# Shaping a minibinder against a Bacillus capsid protein

The target was a putative minor capsid protein from Bacillus.

Target sequence: MVKPIPIQLLIHSVQYEEFKGSGSFGDEWEASKALTNVRVEAPTTLQRTETREDKVAQAILFYDCALSNPKNIQFKENDKITFNNKTMYVKTVDPIYGFTLHHYELVLV

Starting binder sequence: GNFRFRIYLWPYKEDDDDDDDITNYLILVRIRDRKKKKAFAARLEIPSDNKNKKKVKKEVKKIKKLLKKIEKKDDISFDDIKKKLKKYGFTIIN

In silico complex, binder last:
Amino acid sequence: MVKPIPIQLLIHSVQYEEFKGSGSFGDEWEASKALTNVRVEAPTTLQRTETREDKVAQAILFYDCALSNPKNIQFKENDKITFNNKTMYVKTVDPIYGFTLHHYELVLV
Amino acid sequence: GNFRFRIYLWPYKEDDDDDDDITNYLILVRIRDRKKKKAFAARLEIPSDNKNKKKVKKEVKKIKKLLKKIEKKDDISFDDIKKKLKKYGFTIIN
């Protein structure tokens, strides 16, 4: 059994819009919903990071499968995240597996 | 090498902790295999009082050196990396 990310670190809420795909007039997203109990980590707070991916990232979002809501989100590239009135897009989805899926790390650009 | 690393250092306090002078530090390391597009994480909790941030930062520097040595290896697996992290004191998220 692997502990979730401590709840005291999951202090943020964001607006999430799942990418639908491209339509006749460009890209389309599903209706906005809140993700709660997540953590948005700015690149300037990282102690040591991957060089190239960190240089393009605006933020890293941590979503804990046990503690974050809503449950059972299937994150994918081009999903839209809005935090503090700043709109960002998922570039990379890193699922972190233990015996089961433990959390996601999303690179936002 | 084929692996990339992220290190996060996060201070926090337990809600029910009777000792307000104790700050826990969570060190989270994420290891990504760029070729296979898979990742795992490992965590290390370091209890530290409010006066000893320098000691925690030294610990992070040691961890960065370990990860840089691993990054230079050409033929190392996730299992090998997990063993090295466990030996250092990490709990693997598995």

All structures and binding changes described here were predicted by computation rather than observed in experiments.

## 1. Phe40 to Tyr

Provided Phe40 was mutated to Tyr, the binder's hold on the target was predicted to tighten. On the binder's third strand, Phe40 had only grazed target Ile96, whereas tyrosine packed against target Tyr97. Binder Lys38 also settled against Tyr97, Ala39 formed a backbone hydrogen bond with it, and Arg43 gained packing with target Lys3.

The added hydroxyl may have favored a ring position that let the two proteins pair their strands. This variant became the best design so far.

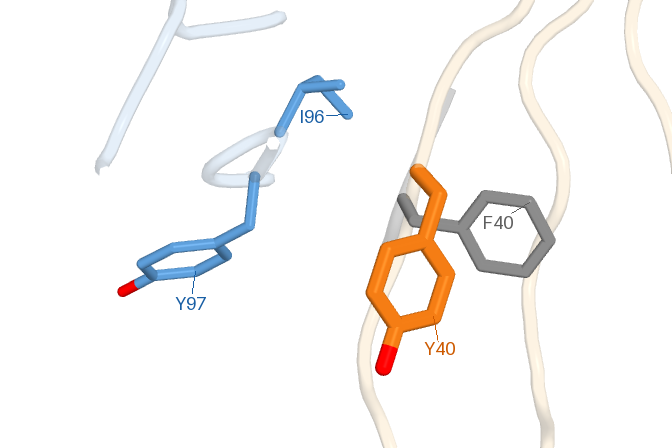
Phe40 to Tyr near target Ile96 and Tyr97, with the old side chain gray, the new one orange and target residues blue. These views use one predicted model apiece and draw its polar contacts as dashes; only those that persist from model to model count as bonds in the text.

## 2. Glu45 to Trp

The status of Glu45 to Trp was diminished predicted affinity versus the best design so far. The glutamate, on the third strand, had lightly touched target Lys3, and tryptophan found no lasting partner. Losing a negative charge near that lysine may have removed a useful attraction. Glu45 was retained.

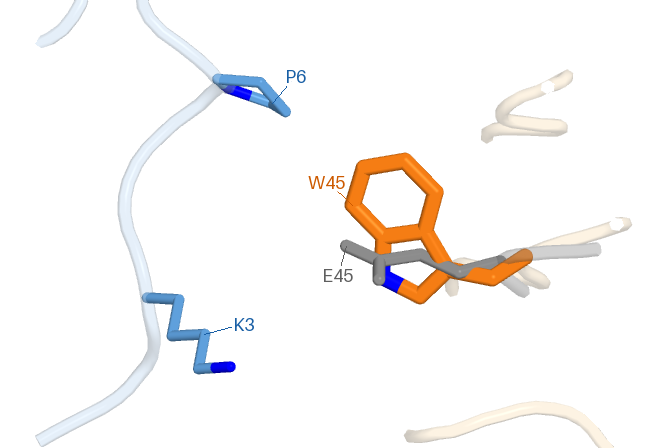
Glu45 to Trp, with target Lys3 and Pro6.

## 3. Leu26 to Tyr

Introduced into this binder, Leu26 to Tyr was a predicted improvement for binding. From the second strand, leucine had rested on target Pro6, while tyrosine reached both Pro6 and Leu9. The larger ring probably covered this hydrophobic patch more fully, outweighing the loss of a hydrogen bond from binder Arg43 to the backbone of target Pro4. Tyr26 was carried forward alongside Tyr40.

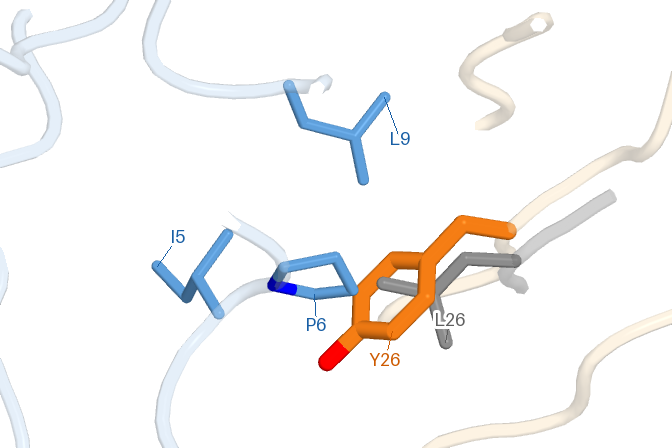
Leu26 to Tyr, with target Ile5, Pro6 and Leu9.

## 4. Ala39 to Phe and Tyr40 to Glu

When Ala39 to Phe and Tyr40 to Glu were introduced, what we saw was far looser modelled binding. Phe39 kept the third strand's backbone hydrogen bond and added packing against target Asp94 and Ile96, but Glu40 only brushed Ile96 and Tyr97. Binder Lys38 lost its contact with target Tyr97, and binder Arg32 its salt bridge to target Asp94. Either the new bulk or the missing ring could have been responsible, and neither mutation was kept.

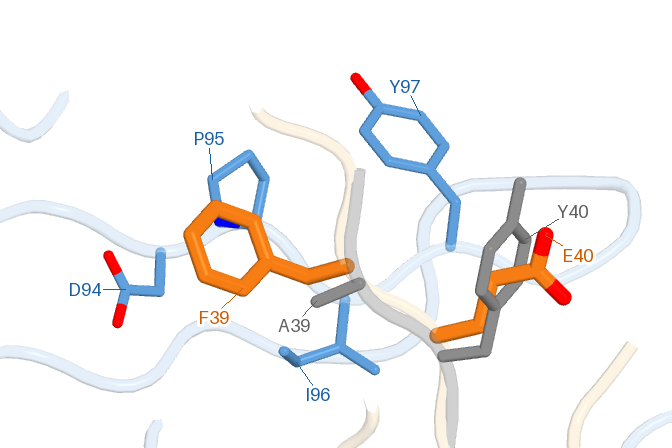
Ala39 to Phe and Tyr40 to Glu, with target Asp94 through Tyr97.

## 5. Glu14 to Asp

The binder bearing Glu14 to Asp was predicted to engage the target about as tightly as the best design so far. This loop glutamate had just reached target Gln8, and the shorter aspartate made no stable contact. So marginal an interaction apparently counted for little. Glu14 stayed.

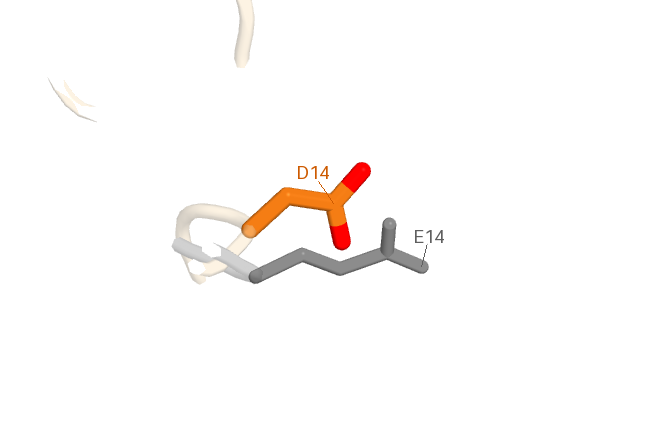
Glu14 to Asp, with no target residue near enough to be drawn.

## 6. Arg6 to Leu and Glu71 to Gln

Frankly, the variant with Arg6 to Leu and Glu71 to Gln looked like a large step backward in predicted binding. On the first strand, Arg6 had packed against target Leu46 and formed salt bridges with Asp54 and Glu105. Leucine lay against target Arg48 instead, while position 71 in the helix went from no lasting contact to grazing target Thr49.

The lost charge pairs were the likelier cause, even though binder Arg30 picked up a bridge to target Glu105, but the mutations were not tested separately. Both were dropped.

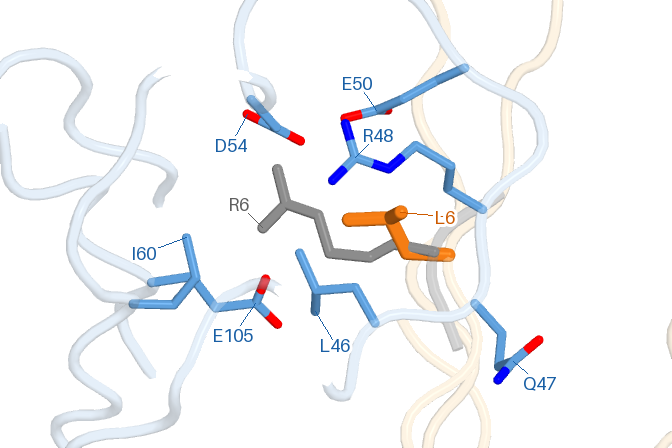
Arg6 to Leu, with target residues including Leu46, Arg48, Asp54 and Glu105.

## 7. Tyr12 to Leu and Glu71 to Ser

With Tyr12 to Leu and Glu71 to Ser present, the binder's grip was expected to stay about the same. On the first strand, leucine packed against target Gln8 and Leu9 as tyrosine had, suggesting that a ring was not essential there. Helix position 71 had no steady partner before or after. Binder Glu45 lost a salt bridge to target Lys3, and binder Lys64 its packing with target Gln47, at no evident net cost. The variant was not adopted.

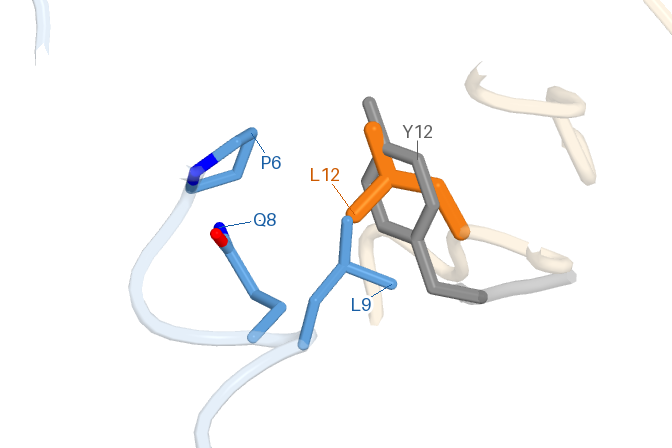
Tyr12 to Leu, with target Pro6, Gln8 and Leu9.

## 8. Arg6 to Lys

For Arg6 to Lys, the verdict was predicted affinity roughly retained. Lysine kept the salt bridge to target Asp54, gave up the one to Glu105, and packed against Glu50 in place of Leu46. Set beside the leucine variant, this suggested that a positive charge facing the acidic patch mattered more than arginine's particular shape. Arg6 remained.

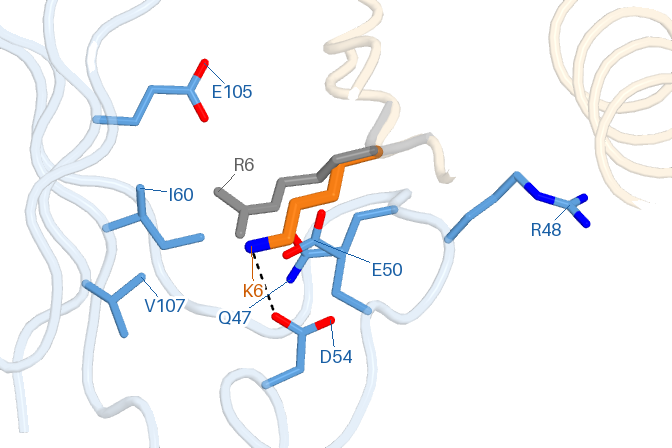
Arg6 to Lys, with target residues including Glu50, Asp54 and Glu105.

## 9. Tyr26 to Ala, Lys64 to Arg and Asn94 to Asp

Introduced together, Tyr26 to Ala, Lys64 to Arg and Asn94 to Asp were a severe setback for predicted binding. Tyr26 had covered target Pro6 and Leu9, Lys64 in the helix had leaned on target Gln47, and the terminal Asn94 had skimmed target Val2, Gly98 and Phe99. The variant could not be placed reliably on the target, so its contacts were unknown. Stripping the ring from position 26 was a plausible but unproven cause. All three were discarded.

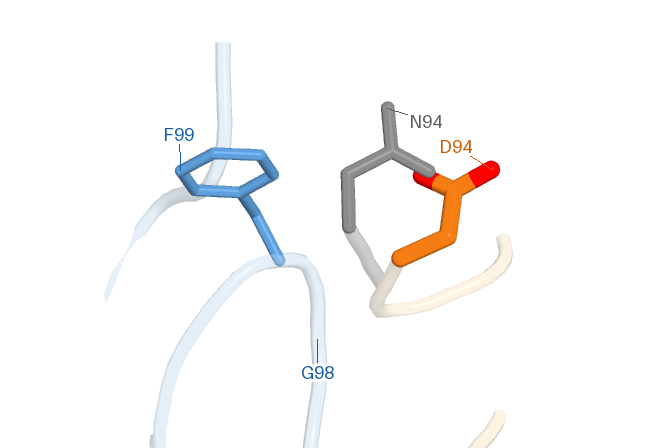
Asn94 to Asp, with target Gly98 and Phe99.

## 10. Arg30 to Ala

When Arg30 to Ala was introduced, the prediction showed essentially steady binding. The second-strand arginine had formed a salt bridge with target Asp94 and packed against Ile96, whereas alanine scarcely reached Ile96 and Glu105. Binder Lys64 also left target Gln47. However, binder Arg6 gained a bridge to Asp94, so a neighboring positive charge may have compensated. The best design so far kept Arg30.

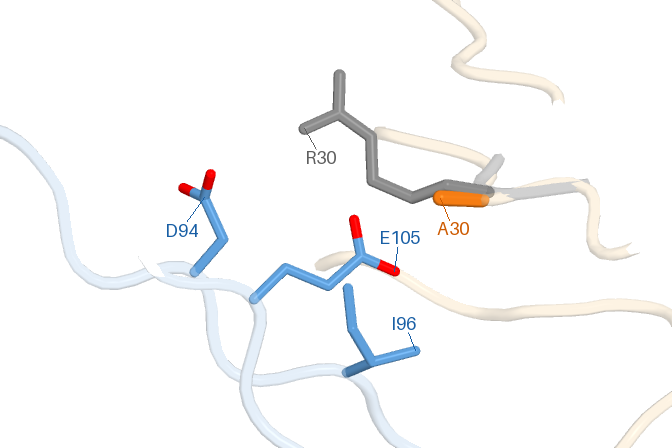
Arg30 to Ala, with target Asp94, Ile96 and Glu105.

## 11. Tyr8 to Glu and Leu67 to Arg

The binder bearing Tyr8 to Glu and Leu67 to Arg was computed to engage the target far less tightly than the best design so far. Tyr8 on the first strand had rested on target Leu46 and Phe62, and Leu67 in the helix had grazed target Gln47. Now the binder shifted position: Glu8 packed against target Trp29 and paired with Lys80, while Arg67 hydrogen-bonded to target Ser22 and paired with Asp27.

Contacts with target Ile96 and Tyr97 were lost, including the backbone bond from binder Ala39. Glutamate probably suited the hydrophobic and acidic surroundings of position 8 poorly, although Arg67 may have contributed. Neither was kept.

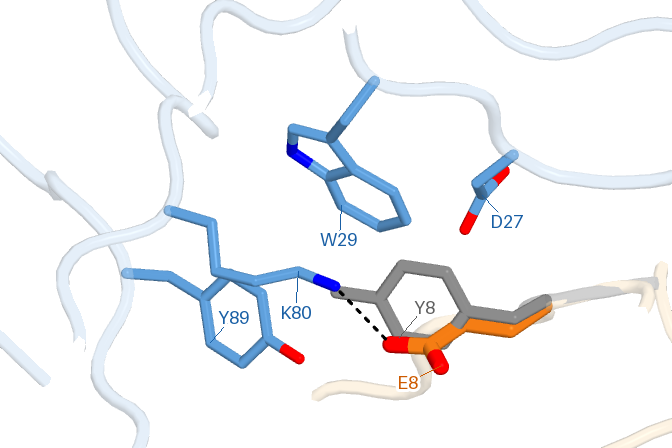
Tyr8 to Glu, with the two binders superimposed beside target Asp27, Trp29, Lys80 and Tyr89.

## 12. Ala39 to Tyr

In plain terms, the Ala39 to Tyr mutant looked like a step backward for predicted affinity. Tyrosine preserved alanine's backbone bond to target Tyr97, hydrogen-bonded to Asp94, and packed along Asp94, Pro95 and Ile96. Yet binder Arg32 lost its salt bridge to target Asp94, and binder Lys38 its packing with target Tyr97, just as in the variant containing Phe39. A bulky ring here seemed to displace interactions worth more than those it added. Ala39 stayed.

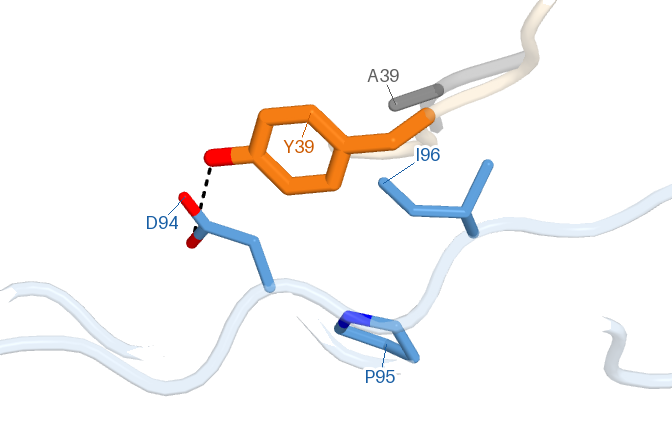
Ala39 to Tyr, with target Asp94, Pro95 and Ile96.

## 13. Trp10 to Tyr, Tyr40 to Trp and Ile93 to Pro

With Trp10 to Tyr, Tyr40 to Trp and Ile93 to Pro in place, the binder's hold was predicted to loosen greatly. Trp10 on the first strand had spanned target Leu9, Arg39, Glu41 and Phe62, with a hydrogen bond to Glu41. Tyr40 had met target Tyr97, and Ile93 in the terminal loop had met target His102. No trustworthy arrangement of the new complex emerged, so contacts could not show which mutation did the damage. The variant was set aside.

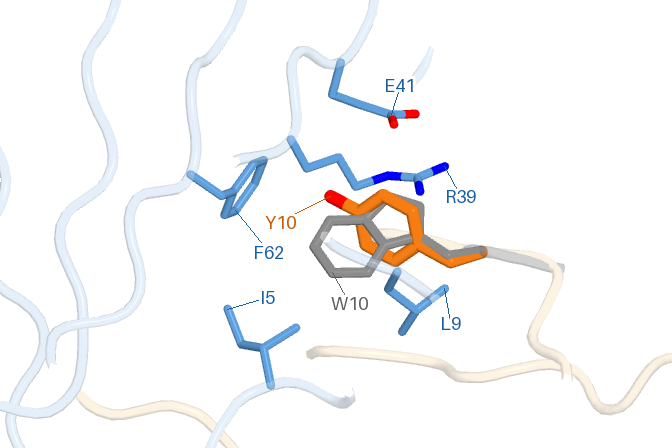
Trp10 to Tyr, overlaid on the earlier design, with target Ile5, Leu9, Arg39, Glu41 and Phe62.

## 14. Tyr40 to Leu

The status of Tyr40 to Leu was sharply diminished computed affinity. Leucine gave up the packing against target Tyr97 and only brushed Ile96. Binder Lys38 and Ala39 lost their interactions with Tyr97 too, which new packing between binder Ile93 and target Val2 did not offset. Since neither leucine nor phenylalanine supported these contacts, hydrophobicity alone appeared insufficient at this position. Tyr40 was retained.

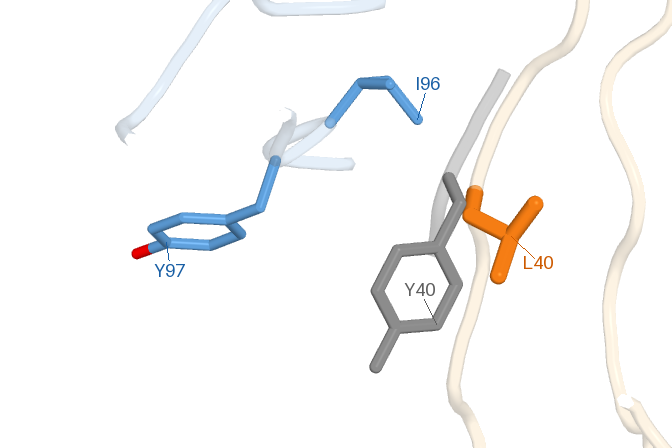
Tyr40 to Leu, with target Ile96 and Tyr97.

## 15. Asp21 to Asn and Arg43 to Gln

Introduced as a pair, Asp21 to Asn and Arg43 to Gln were an improvement for modelled binding. Loop position 21 had no stable target contact in either form. On the third strand, Arg43 had packed against target Lys3, bringing two positive charges together, while neutral glutamine lightly touched Lys3 and Pro4.

Relief of that repulsion was a reasonable explanation, though Asn21 could not be excluded. The gain came despite losing binder Trp10's hydrogen bond to target Glu41, Glu45's salt bridge to target Lys3 and Lys64's packing with target Gln47. Both mutations were carried forward.

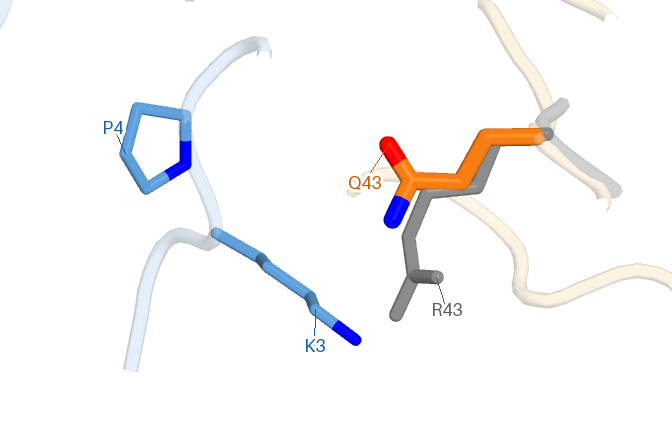
Arg43 to Gln, with target Lys3 and Pro4.

## 16. Tyr8 to Arg, Lys53 to Gln and Thr91 to Lys

When Tyr8 to Arg, Lys53 to Gln and Thr91 to Lys were introduced, what we saw was tighter predicted binding. Tyr8 had by then packed against target Phe62 and Glu105, hydrogen-bonding to the latter. Arginine kept the Phe62 contact and formed a salt bridge with target Glu41. Helix position 53 still had no lasting partner, and loop position 91, previously free, now put a positive charge near target Lys3.

Elsewhere, binder Tyr26 reached target Ile5, Leu28 met target His103 and Arg30 paired with target Glu105, while Ile93 left target His102. Arginine's long stem and charged tip plausibly suited a site both hydrophobic and acidic, but its effect was not isolated. All three were kept.

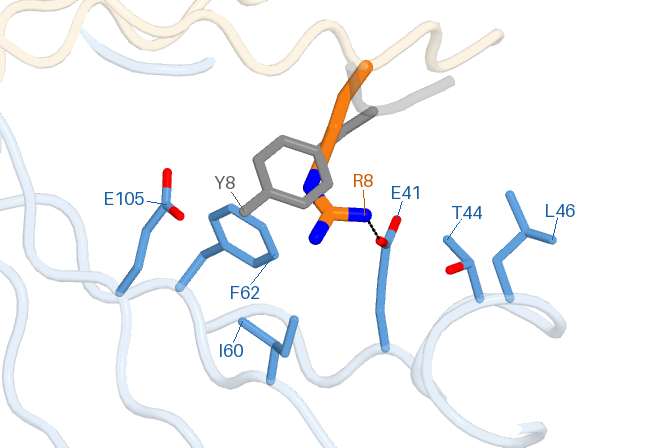
Tyr8 to Arg, with target residues including Glu41, Phe62 and Glu105.

## 17. Asp74 to Glu

The binder bearing Asp74 to Glu was expected to engage the target about as tightly as the best design so far. Neither side chain made lasting contact from this loop, and the charge was unchanged, which probably explained the result. Asp74 stayed.

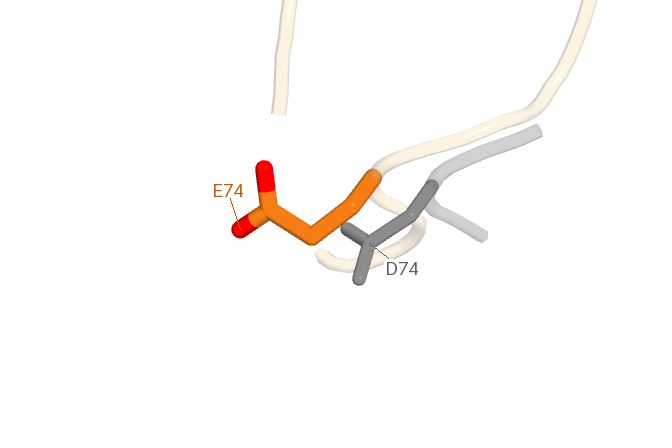
Asp74 to Glu, with no target residue near enough to be drawn.

## The resulting design and what the target wanted

The best design overall combined Tyr8 to Arg, Asp21 to Asn, Leu26 to Tyr, Phe40 to Tyr, Arg43 to Gln, Lys53 to Gln and Thr91 to Lys. Its predicted binding was far better than that of the starting binder, and its interface was modelled with confidence.

Final binder sequence: GNFRFRIRLWPYKEDDDDDDNITNYYILVRIRDRKKKKAYAAQLEIPSDNKNQKKVKKEVKKIKKLLKKIEKKDDISFDDIKKKLKKYGFKIIN

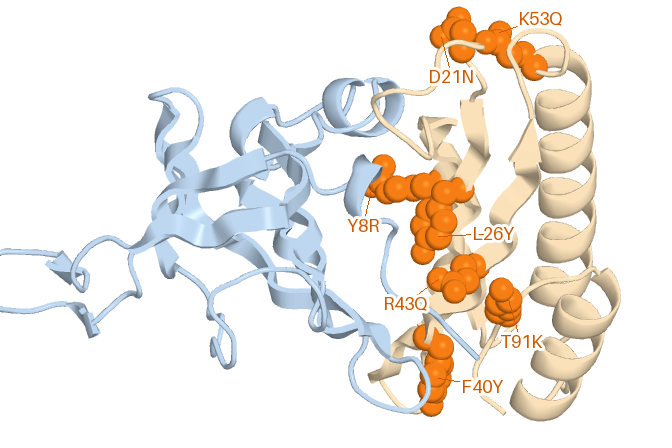
The final complex, with the target pale blue, the binder pale orange and side chains that differ from the start as orange spheres.

The predictions favored large aromatic side chains over the target's hydrophobic patch, with binder Tyr26 covering target Ile5, Pro6 and Leu9. Binder Trp10 spanned target Leu9 and Phe62 and again hydrogen-bonded to Glu41, although it was never mutated alone. Nearby binder position 12 appeared to accept either tyrosine or leucine. At target Tyr97, the preference was for tyrosine at binder position 40, flanked by Ala39 and Ala41, whose backbones paired with the target strand.

Opposite target Glu41, Asp94 and Glu105, the favored design presented arginines at positions 6, 8, 30 and 32. Lysine served about as well at position 6, and Arg30 alone was dispensable. Beside target Lys3, it carried neutral Gln43 and acidic Glu45.

The predictions argued against a bulky ring at binder position 39, leucine or phenylalanine at 40, and tryptophan at 45. Less certainly, because other mutations came with them, they disfavored an acid at 8 or 40, alanine at 26, losing the positive charge at 6, and keeping one at 43. Extra contacts did not help predicted binding when they came at the expense of the interactions around target Tyr97.